Side-chain changes in a minibinder designed against an ArsR/SmtB family transcription factor

Target, an ArsR/SmtB family transcription factor from Solirubrobacterales: MPSDEQRPMPDLDLTAAALPPVVVERIADRFKLLSDPTRLRLVNALHVEGELSVGDLVERVGTSYGAVSKQLSLLRAQGVVSRRRDGTRIYYQICDPSLSDLCTAVCEGIRRDWAGWGAALERELTSTKEE

Starting binder, 94 residues: MTKKELMKELEAALNLQLFALEEEEEEEEEDDGYEYVKEANAAIGKSLADIEESLGLEAEEFEAIMVEEYEENDNYKEANAKIFDKVEKKIKAA

Structure prediction before any mutation:
Amino acid sequence: MPSDEQRPMPDLDLTAAALPPVVVERIADRFKLLSDPTRLRLVNALHVEGELSVGDLVERVGTSYGAVSKQLSLLRAQGVVSRRRDGTRIYYQICDPSLSDLCTAVCEGIRRDWAGWGAALERELTSTKEE
Amino acid sequence: MTKKELMKELEAALNLQLFALEEEEEEEEEDDGYEYVKEANAAIGKSLADIEESLGLEAEEFEAIMVEEYEENDNYKEANAKIFDKVEKKIKAA
Repeated sequence: MPSDEQRPMPDLDLTAAALPPVVVERIADRFKLLSDPTRLRLVNALHVEGELSVGDLVERVGTSYGAVSKQLSLLRAQGVVSRRRDGTRIYYQICDPSLSDLCTAVCEGIRRDWAGWGAALERELTSTKEE
Repeated sequence: MTKKELMKELEAALNLQLFALEEEEEEEEEDDGYEYVKEANAAIGKSLADIEESLGLEAEEFEAIMVEEYEENDNYKEANAKIFDKVEKKIKAA
């Protein structure tokens, strides 16, 4: 059995020269998955509710069937979601939380930034009238 | 609704969806692009409901067809043509 644990990565430092090119490309692919708001909304919906059909996802995300299907195809190709067929119905679920973990890490940084941004914005809004 | 009327309704809904999909791929999405998505989704939903009501076919079956063709085809026009053909075959067989 190939083991992903045989070579631990003690830290993921993008400035480290030791990263093989293929690993750099895989890391870039993961960040590309984060770069689409629709795809993030899909992942969030699946994370929160578990298993959902494409119709369910269309309703929750507010985008077209084609767009949802394309984004799910990308997520499936990267091993983030899996598809289950039950008779005539197709359902999707998270099967690899790696994207959710990345999103969580980014959200922590955004939350800290927004706390500072929120204070600055609040000062500006309370000191000037809207036009 | 007749089978011919159902196919015309599906074709119209798929054309709205094609338009909405093309708008979503624009780098500068506008508020009216969101309205096109809402219209397309409503038209698709109505088309599937009408097929189910008229012929007793499950709406989820046609959702699955759409999902599979959009996953398999990078060209939305080609995907729509295949969806239409597959649904037509099922409607004629019903």

The site comprised a helical surface of the target, including Val54 and Tyr65 through Arg76, a loop bearing Thr63 and Ser64, and a strand region bearing Arg83, Arg85, Thr88, Arg89 and Ile90. All structures and outcomes here were computed, and none was measured. Each variant was built on the best design so far, the baseline, and compared with it. Changed residues always belong to the binder.

Glu24→Gln/Glu60→Lys altered a helix 1 residue hydrogen-bonded to target Thr63 and a loop residue resting against target Arg89. Predicted association was strongly disfavored relative to the baseline, and no reliable complex emerged. Lysine beside arginine may have been repulsive, although the changes were not separated.

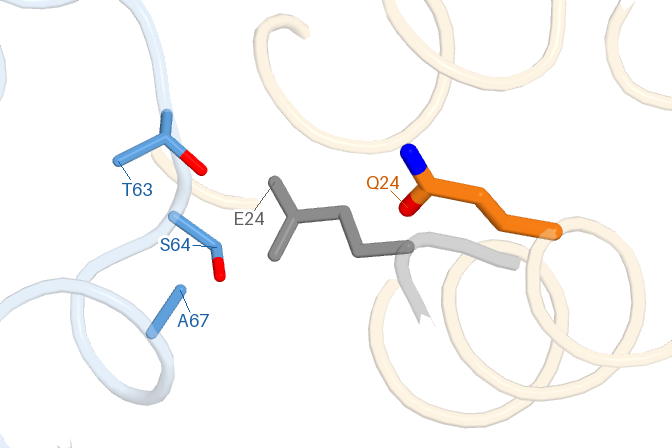
Glu24→Gln overlaid on the earlier pose near Thr63, Ser64 and Ala67, with the old side chain gray, the new one orange and target residues blue. The close-ups each come from a single predicted structure, whose polar contacts are dashed; the text counts only contacts that most of the models share.

Leu21→Met/Gly45→Lys replaced a helix 1 leucine lying against target Gly66 and Ala67, and a helix 2 glycine with no steady partner. The pair was likely beneficial for binding and was carried forward. Met21 kept the Gly66 contact, while Lys45 grazed target Glu59. Binder Glu58 gained a salt bridge to target Arg89, and Glu24 exchanged its bond to target Thr63 for bonding to Ser64. Better charge pairing may have contributed.

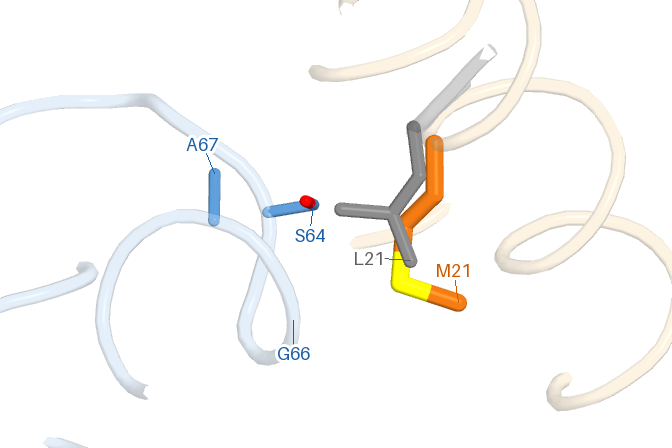
Leu21→Met beside target Ser64, Gly66 and Ala67.

Glu24→His/Glu60→Asn changed the glutamates now hydrogen-bonded to target Ser64 and salt-bridged to target Arg89, respectively. In the prediction, this seemed to hurt binding severely. No dependable binding mode remained, perhaps because separate polar anchors were disturbed together.

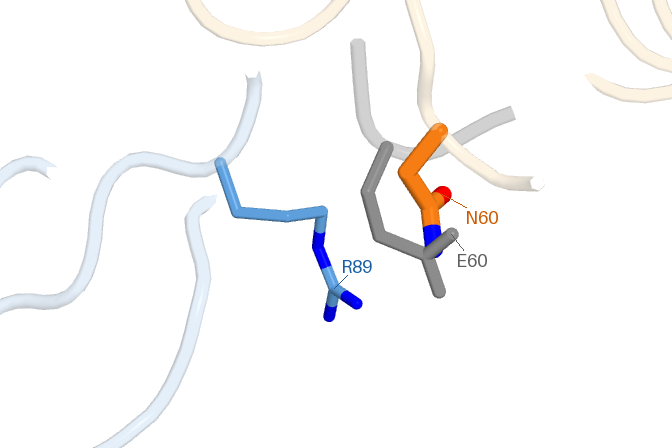
Glu60→Asn beside target Arg89.

In Glu58→Arg/Met66→Phe/Glu68→Gln, loop residue Glu58 had engaged target Thr88 and Arg89. On helix 3, Met66 had touched target Tyr65, and Glu68 had paired with target Arg85 and leaned on Ile90. The variant was predicted to be a much worse binder than the baseline. Phe66 still met Tyr65, but Gln68 lost steady contact and Arg58 sat near Arg89, suggesting a poor electrostatic match to the basic strands.

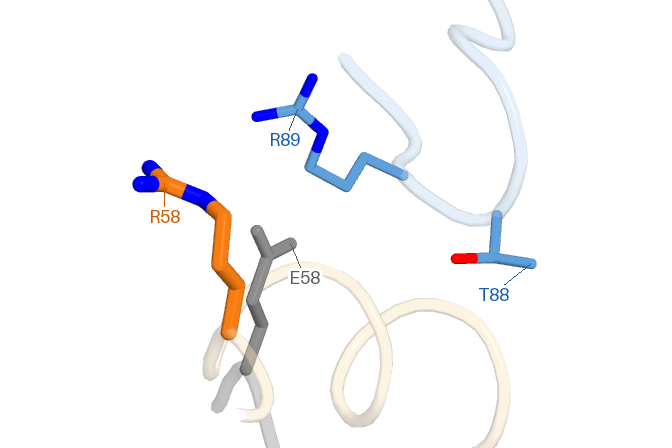
Glu58→Arg beside target Thr88 and Arg89.

Glu60→Asn/Tyr76→Phe altered a partner of target Arg89 and a helix 4 ring lying on target Lys70. The binder was expected to hold the target about as firmly, and the baseline stayed. Asn60 touched target Thr88 and Arg89, and Phe76 covered target Gly66 and Lys70. Neither the charge at 60 nor the hydroxyl at 76 appeared essential, pointing to His24, or its combination with Asn60, in the earlier loss.

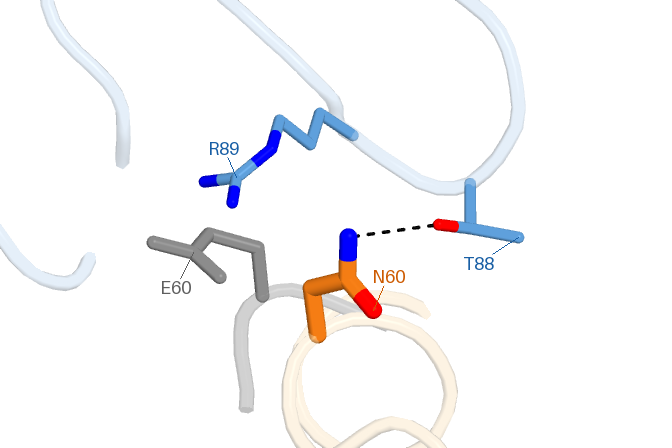
Glu60→Asn beside target Thr88 and Arg89.

Glu58→Gln/Glu63→Tyr changed the contact with target Thr88 and Arg89 and a helix 3 glutamate hydrogen-bonded to target Tyr65. Modelled association was less favorable than for the baseline. Gln58 kept the Thr88 bond without the salt bridge. Tyr63 still bonded to Tyr65 and reached target Val54 and Gly55, but binder Tyr70 lost its packing on Tyr65. The added surface apparently did not offset the losses.

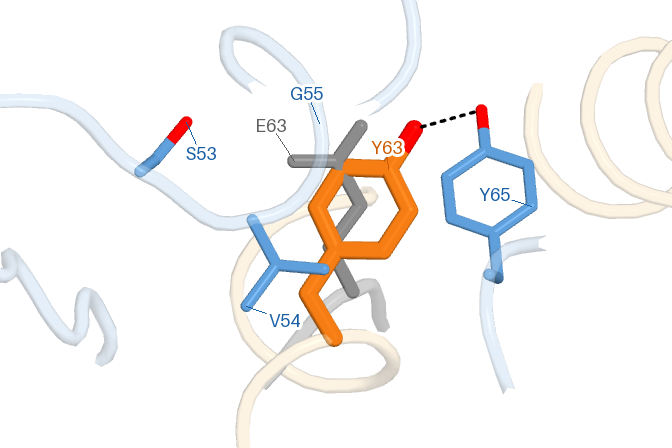
Glu63→Tyr among target Ser53, Val54, Gly55 and Tyr65.

Glu61→Asn/Glu68→Arg replaced helix 3 residues that touched target Thr88 and paired with target Arg85, respectively. The changes were likely very detrimental to binding, and the complex could not be placed reliably. Arginine at 68 would face another arginine, plausibly turning attraction into repulsion.

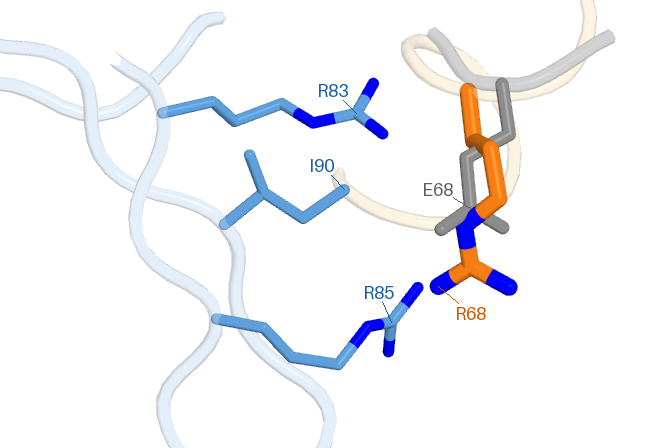
Glu68→Arg overlaid on the earlier pose near target Arg83, Arg85 and Ile90.

In Glu63→Val/Val67→Trp/Tyr76→Arg, the old residues had contacted, in order, target Tyr65, Val54 with Tyr92, and Lys70. The set seemed to hurt predicted binding greatly and gave no trustworthy structure. Valine's side chain cannot hydrogen-bond, tryptophan may have overfilled a small space, and arginine would confront lysine, so any of them could have been responsible.

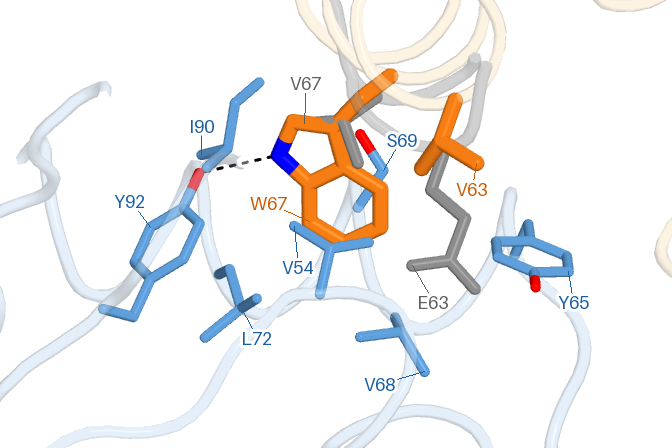
Val67→Trp and Glu63→Val near target Val54, Tyr65, Ile90 and Tyr92.

Glu60→Gln/Ala64→Phe altered a partner of target Arg89 and a helix 3 alanine against target Ile90. The variant was computed to be a worse binder than the baseline. Both new residues touched the same partners, but Gln60 formed no salt bridge, binder Glu61 left target Thr88, and Glu68 left target Arg85 and Ile90. The bulky ring may have pushed the helix away from the strands.

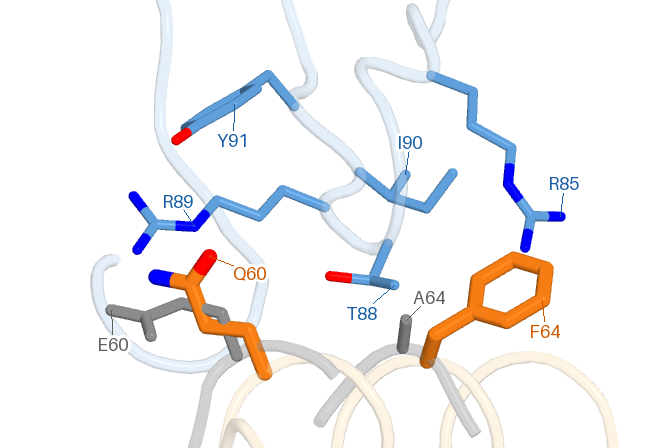
Glu60→Gln and Ala64→Phe near target Arg85, Thr88, Arg89 and Ile90.

Glu60→Arg/Glu71→Asp changed the same loop position and a helix 3 glutamate that touched target Ser73 and bridged target Arg76 and Arg83. The binder was predicted to hold the target far less firmly, with no credible arrangement found. Arg60 may have repelled target Arg89, and the shorter aspartate may have fallen short of its partners.

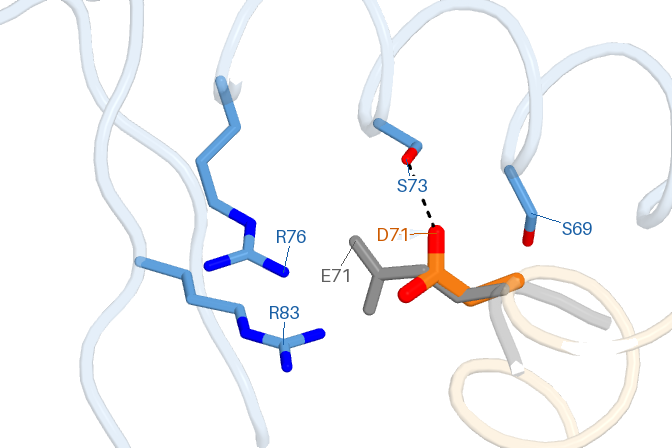
Glu71→Asp near target Ser69, Ser73, Arg76 and Arg83.

Glu35→Arg/Glu60→Asn/Phe62→Leu combined loss of the acid facing target Arg89 with changes in helices 2 and 3 at positions lacking steady target contact. Predicted association was favored, and this became the baseline. Asn60 only brushed Arg89, while Arg35 and Leu62 stayed off the interface. Binder Gln17 gained a bond to the backbone of target Gly66, Met21 shifted toward target Ser64, and Glu24 stopped bonding to Ser64. These contacts did not clearly explain the gain.

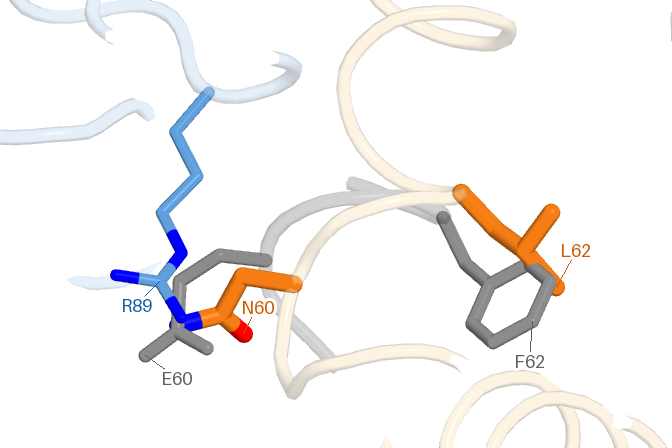
Glu60→Asn and Phe62→Leu, shown with target Arg89.

Glu24→His/Val37→Ser replaced a glutamate now only skimming target Thr63 and a helix 2 valine packed against target Thr63 and Ser64. The pair was likely highly detrimental to binding. His24 had no steady partner, Ser37 just reached target Gly62, and binder Asn41 lost its packing on target Val58 and Tyr65. A polar residue at 37 may have loosened this edge.

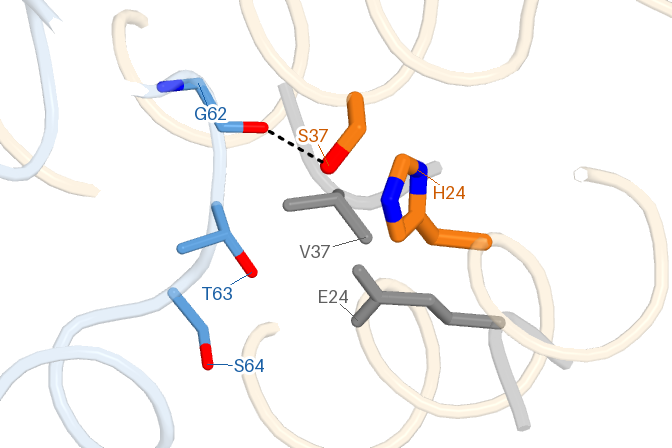
Val37→Ser and Glu24→His near target Gly62, Thr63 and Ser64.

In Glu24→His/Ile65→Thr/Tyr76→Phe, Glu24 had grazed target Thr63, helix 3 residue Ile65 had no steady partner, and Tyr76 had covered target Gly66 and Lys70. The set seemed neutral for predicted binding and was not retained. Phe76 preserved the ring's contacts, and the others made no lasting ones. His24 thus appeared tolerable on this baseline, casting suspicion on Ser37 in the preceding variant.

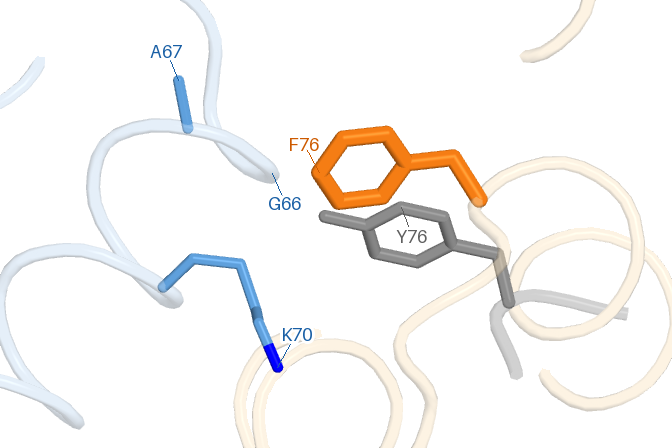
Tyr76→Phe beside target Gly66, Ala67 and Lys70.

Glu24→His/Glu68→Asp/Tyr76→Phe made the same changes near target Thr63 and Lys70 while shortening the acid paired with target Arg85. The variant was modelled to be about as good a binder as the baseline, which stayed. His24 and Phe76 behaved as before, and Asp68 bridged both Arg83 and Arg85 of the target. Charge seemed to matter more than length at 68.

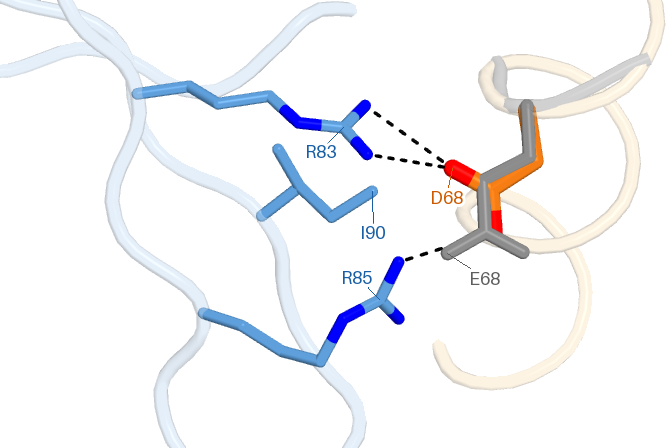
Glu68→Asp near target Arg83, Arg85 and Ile90.

Val37→Ser/Glu68→Gln/Tyr70→Ser altered the valine on target Thr63 and Ser64, the partner of target Arg85, and a helix 3 ring spanning target Tyr65, Gly66 and Ser69. The binder was expected to hold the target much less firmly, and no reliable complex resulted. Losing nonpolar packing and a charge pair together probably accounted for this.

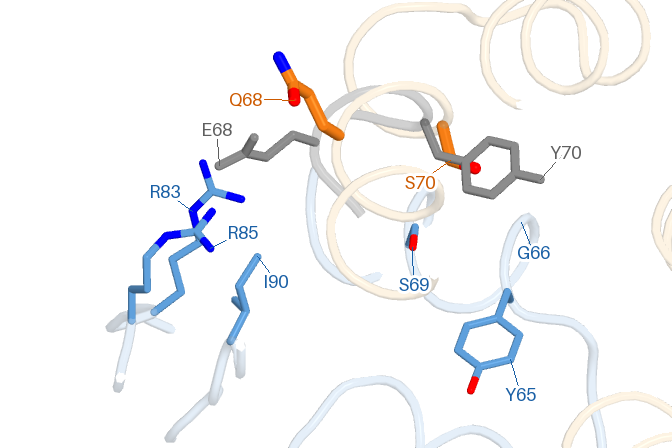
Tyr70→Ser and Glu68→Gln near target Tyr65, Gly66, Ser69, Arg83, Arg85 and Ile90.

Glu24→His/Asn80→Phe changed the glutamate skimming target Thr63 and a helix 4 residue without steady target contact. Computed association was strongly disfavored. Neither new residue engaged the target steadily, yet binder Glu58 and Asp74 lost their salt bridges to target Arg89 and Lys70, respectively. Since His24 had been tolerated on this baseline, Phe80 may have disturbed the binder's own packing.

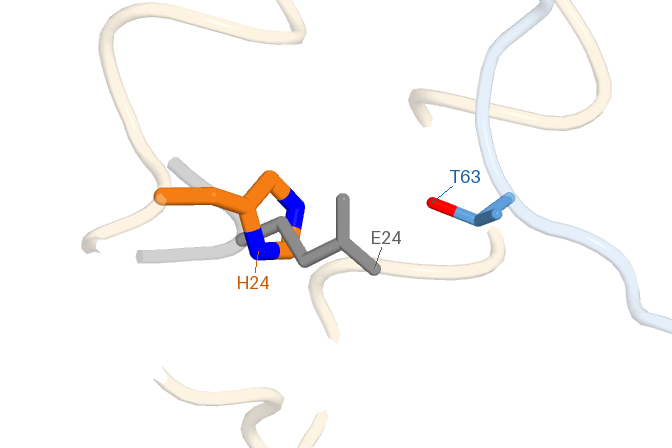
Glu24→His beside target Thr63.

In Gln17→Glu/Val37→Ala/Glu58→Asp, Gln17 on helix 1 had bonded to the backbone of target Tyr65 and Gly66, Val37 had touched target Thr63 and Ser64, and Glu58 had paired with target Arg89. The set was likely neutral for binding and was not kept. Glu17 and Ala37 preserved those contacts, while Asp58 bonded to target Thr88 instead. Unlike serine, alanine at 37 remained nonpolar, which may explain its tolerance.

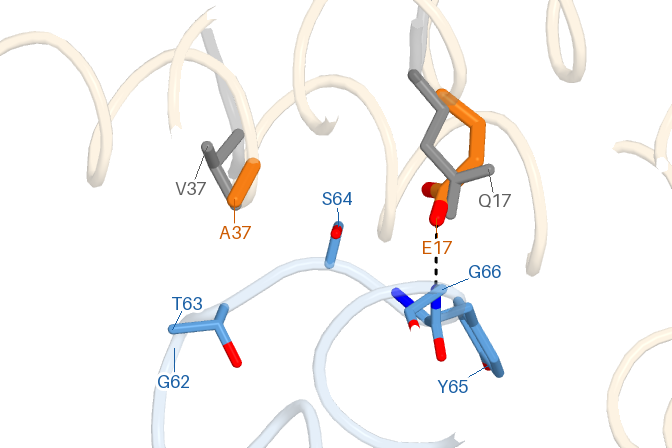
Gln17→Glu and Val37→Ala near target Thr63, Ser64, Tyr65 and Gly66.

Met21→Ala/Glu69→Ile replaced a methionine against target Ser64 and a helix 3 glutamate with no steady partner. The pair seemed to help predicted binding and was adopted. Ala21 only grazed Ser64, and Ile69 made no lasting contact. Binder Glu24 regained bonding to Ser64 and packed on target Thr63, while Gln17 settled against target Tyr65 but lost its Gly66 bond, and Glu58 lost its salt bridge. Less bulk at 21 may have let helix 1 reseat, though neither change was isolated.

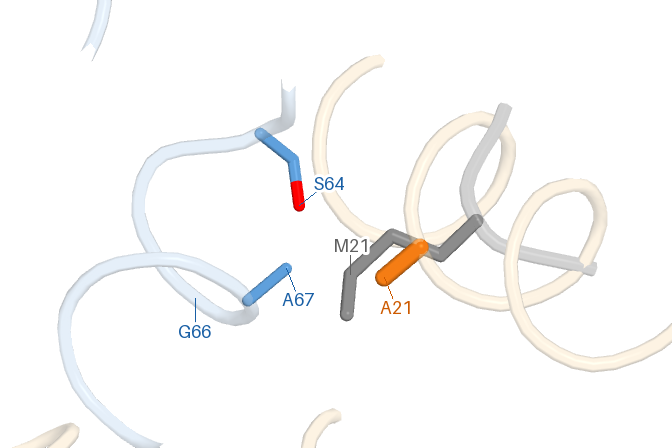
Met21→Ala beside target Ser64, Gly66 and Ala67.

This variant was the best overall, with a confidently modelled interface and far better predicted binding than the start. Relative to the start, it carried Leu21→Ala/Glu35→Arg/Gly45→Lys/Glu60→Asn/Phe62→Leu/Glu69→Ile.

Final binder: MTKKELMKELEAALNLQLFAAEEEEEEEEEDDGYRYVKEANAAIKKSLADIEESLGLEANELEAIMVEIYEENDNYKEANAKIFDKVEKKIKAA

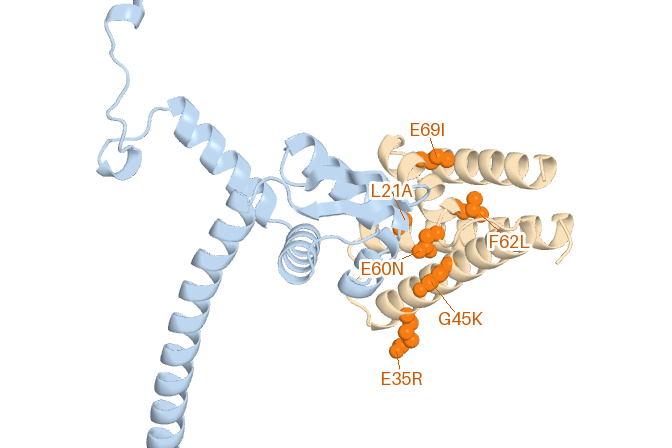
The final complex, with the target pale blue, the binder pale orange and side chains differing from the start as orange spheres.

The predictions favored preserving the central contacts, with gains coming from changes at or beyond the edge of the interface. Target Tyr65 was enclosed by binder Gln17, Asn41, Ile44, Glu63, Met66 and Tyr70, with Gln17 and Asn41 also bonding to the target backbone. Compact nonpolar residues suited binder position 37 against target Thr63, 64 against Ile90 and 67 against Val54, and either tyrosine or phenylalanine suited 76 against Lys70. The target's arginines favored acids: glutamate or aspartate at 68 for Arg85, and glutamate at 71 for Arg76 and Arg83. An acid also suited 58 near target Thr88, whereas 60 accepted asparagine and 21 accepted alanine. Glu24 bonded to target Ser64 but was replaceable in some settings. Although always tested alongside other changes, the features to avoid appeared to be positive charge at 58, 60, 68 or 76, large rings at 64, 67 or 80, serine at 37 or 70, a neutral amide at 68 and a shorter acid at 71.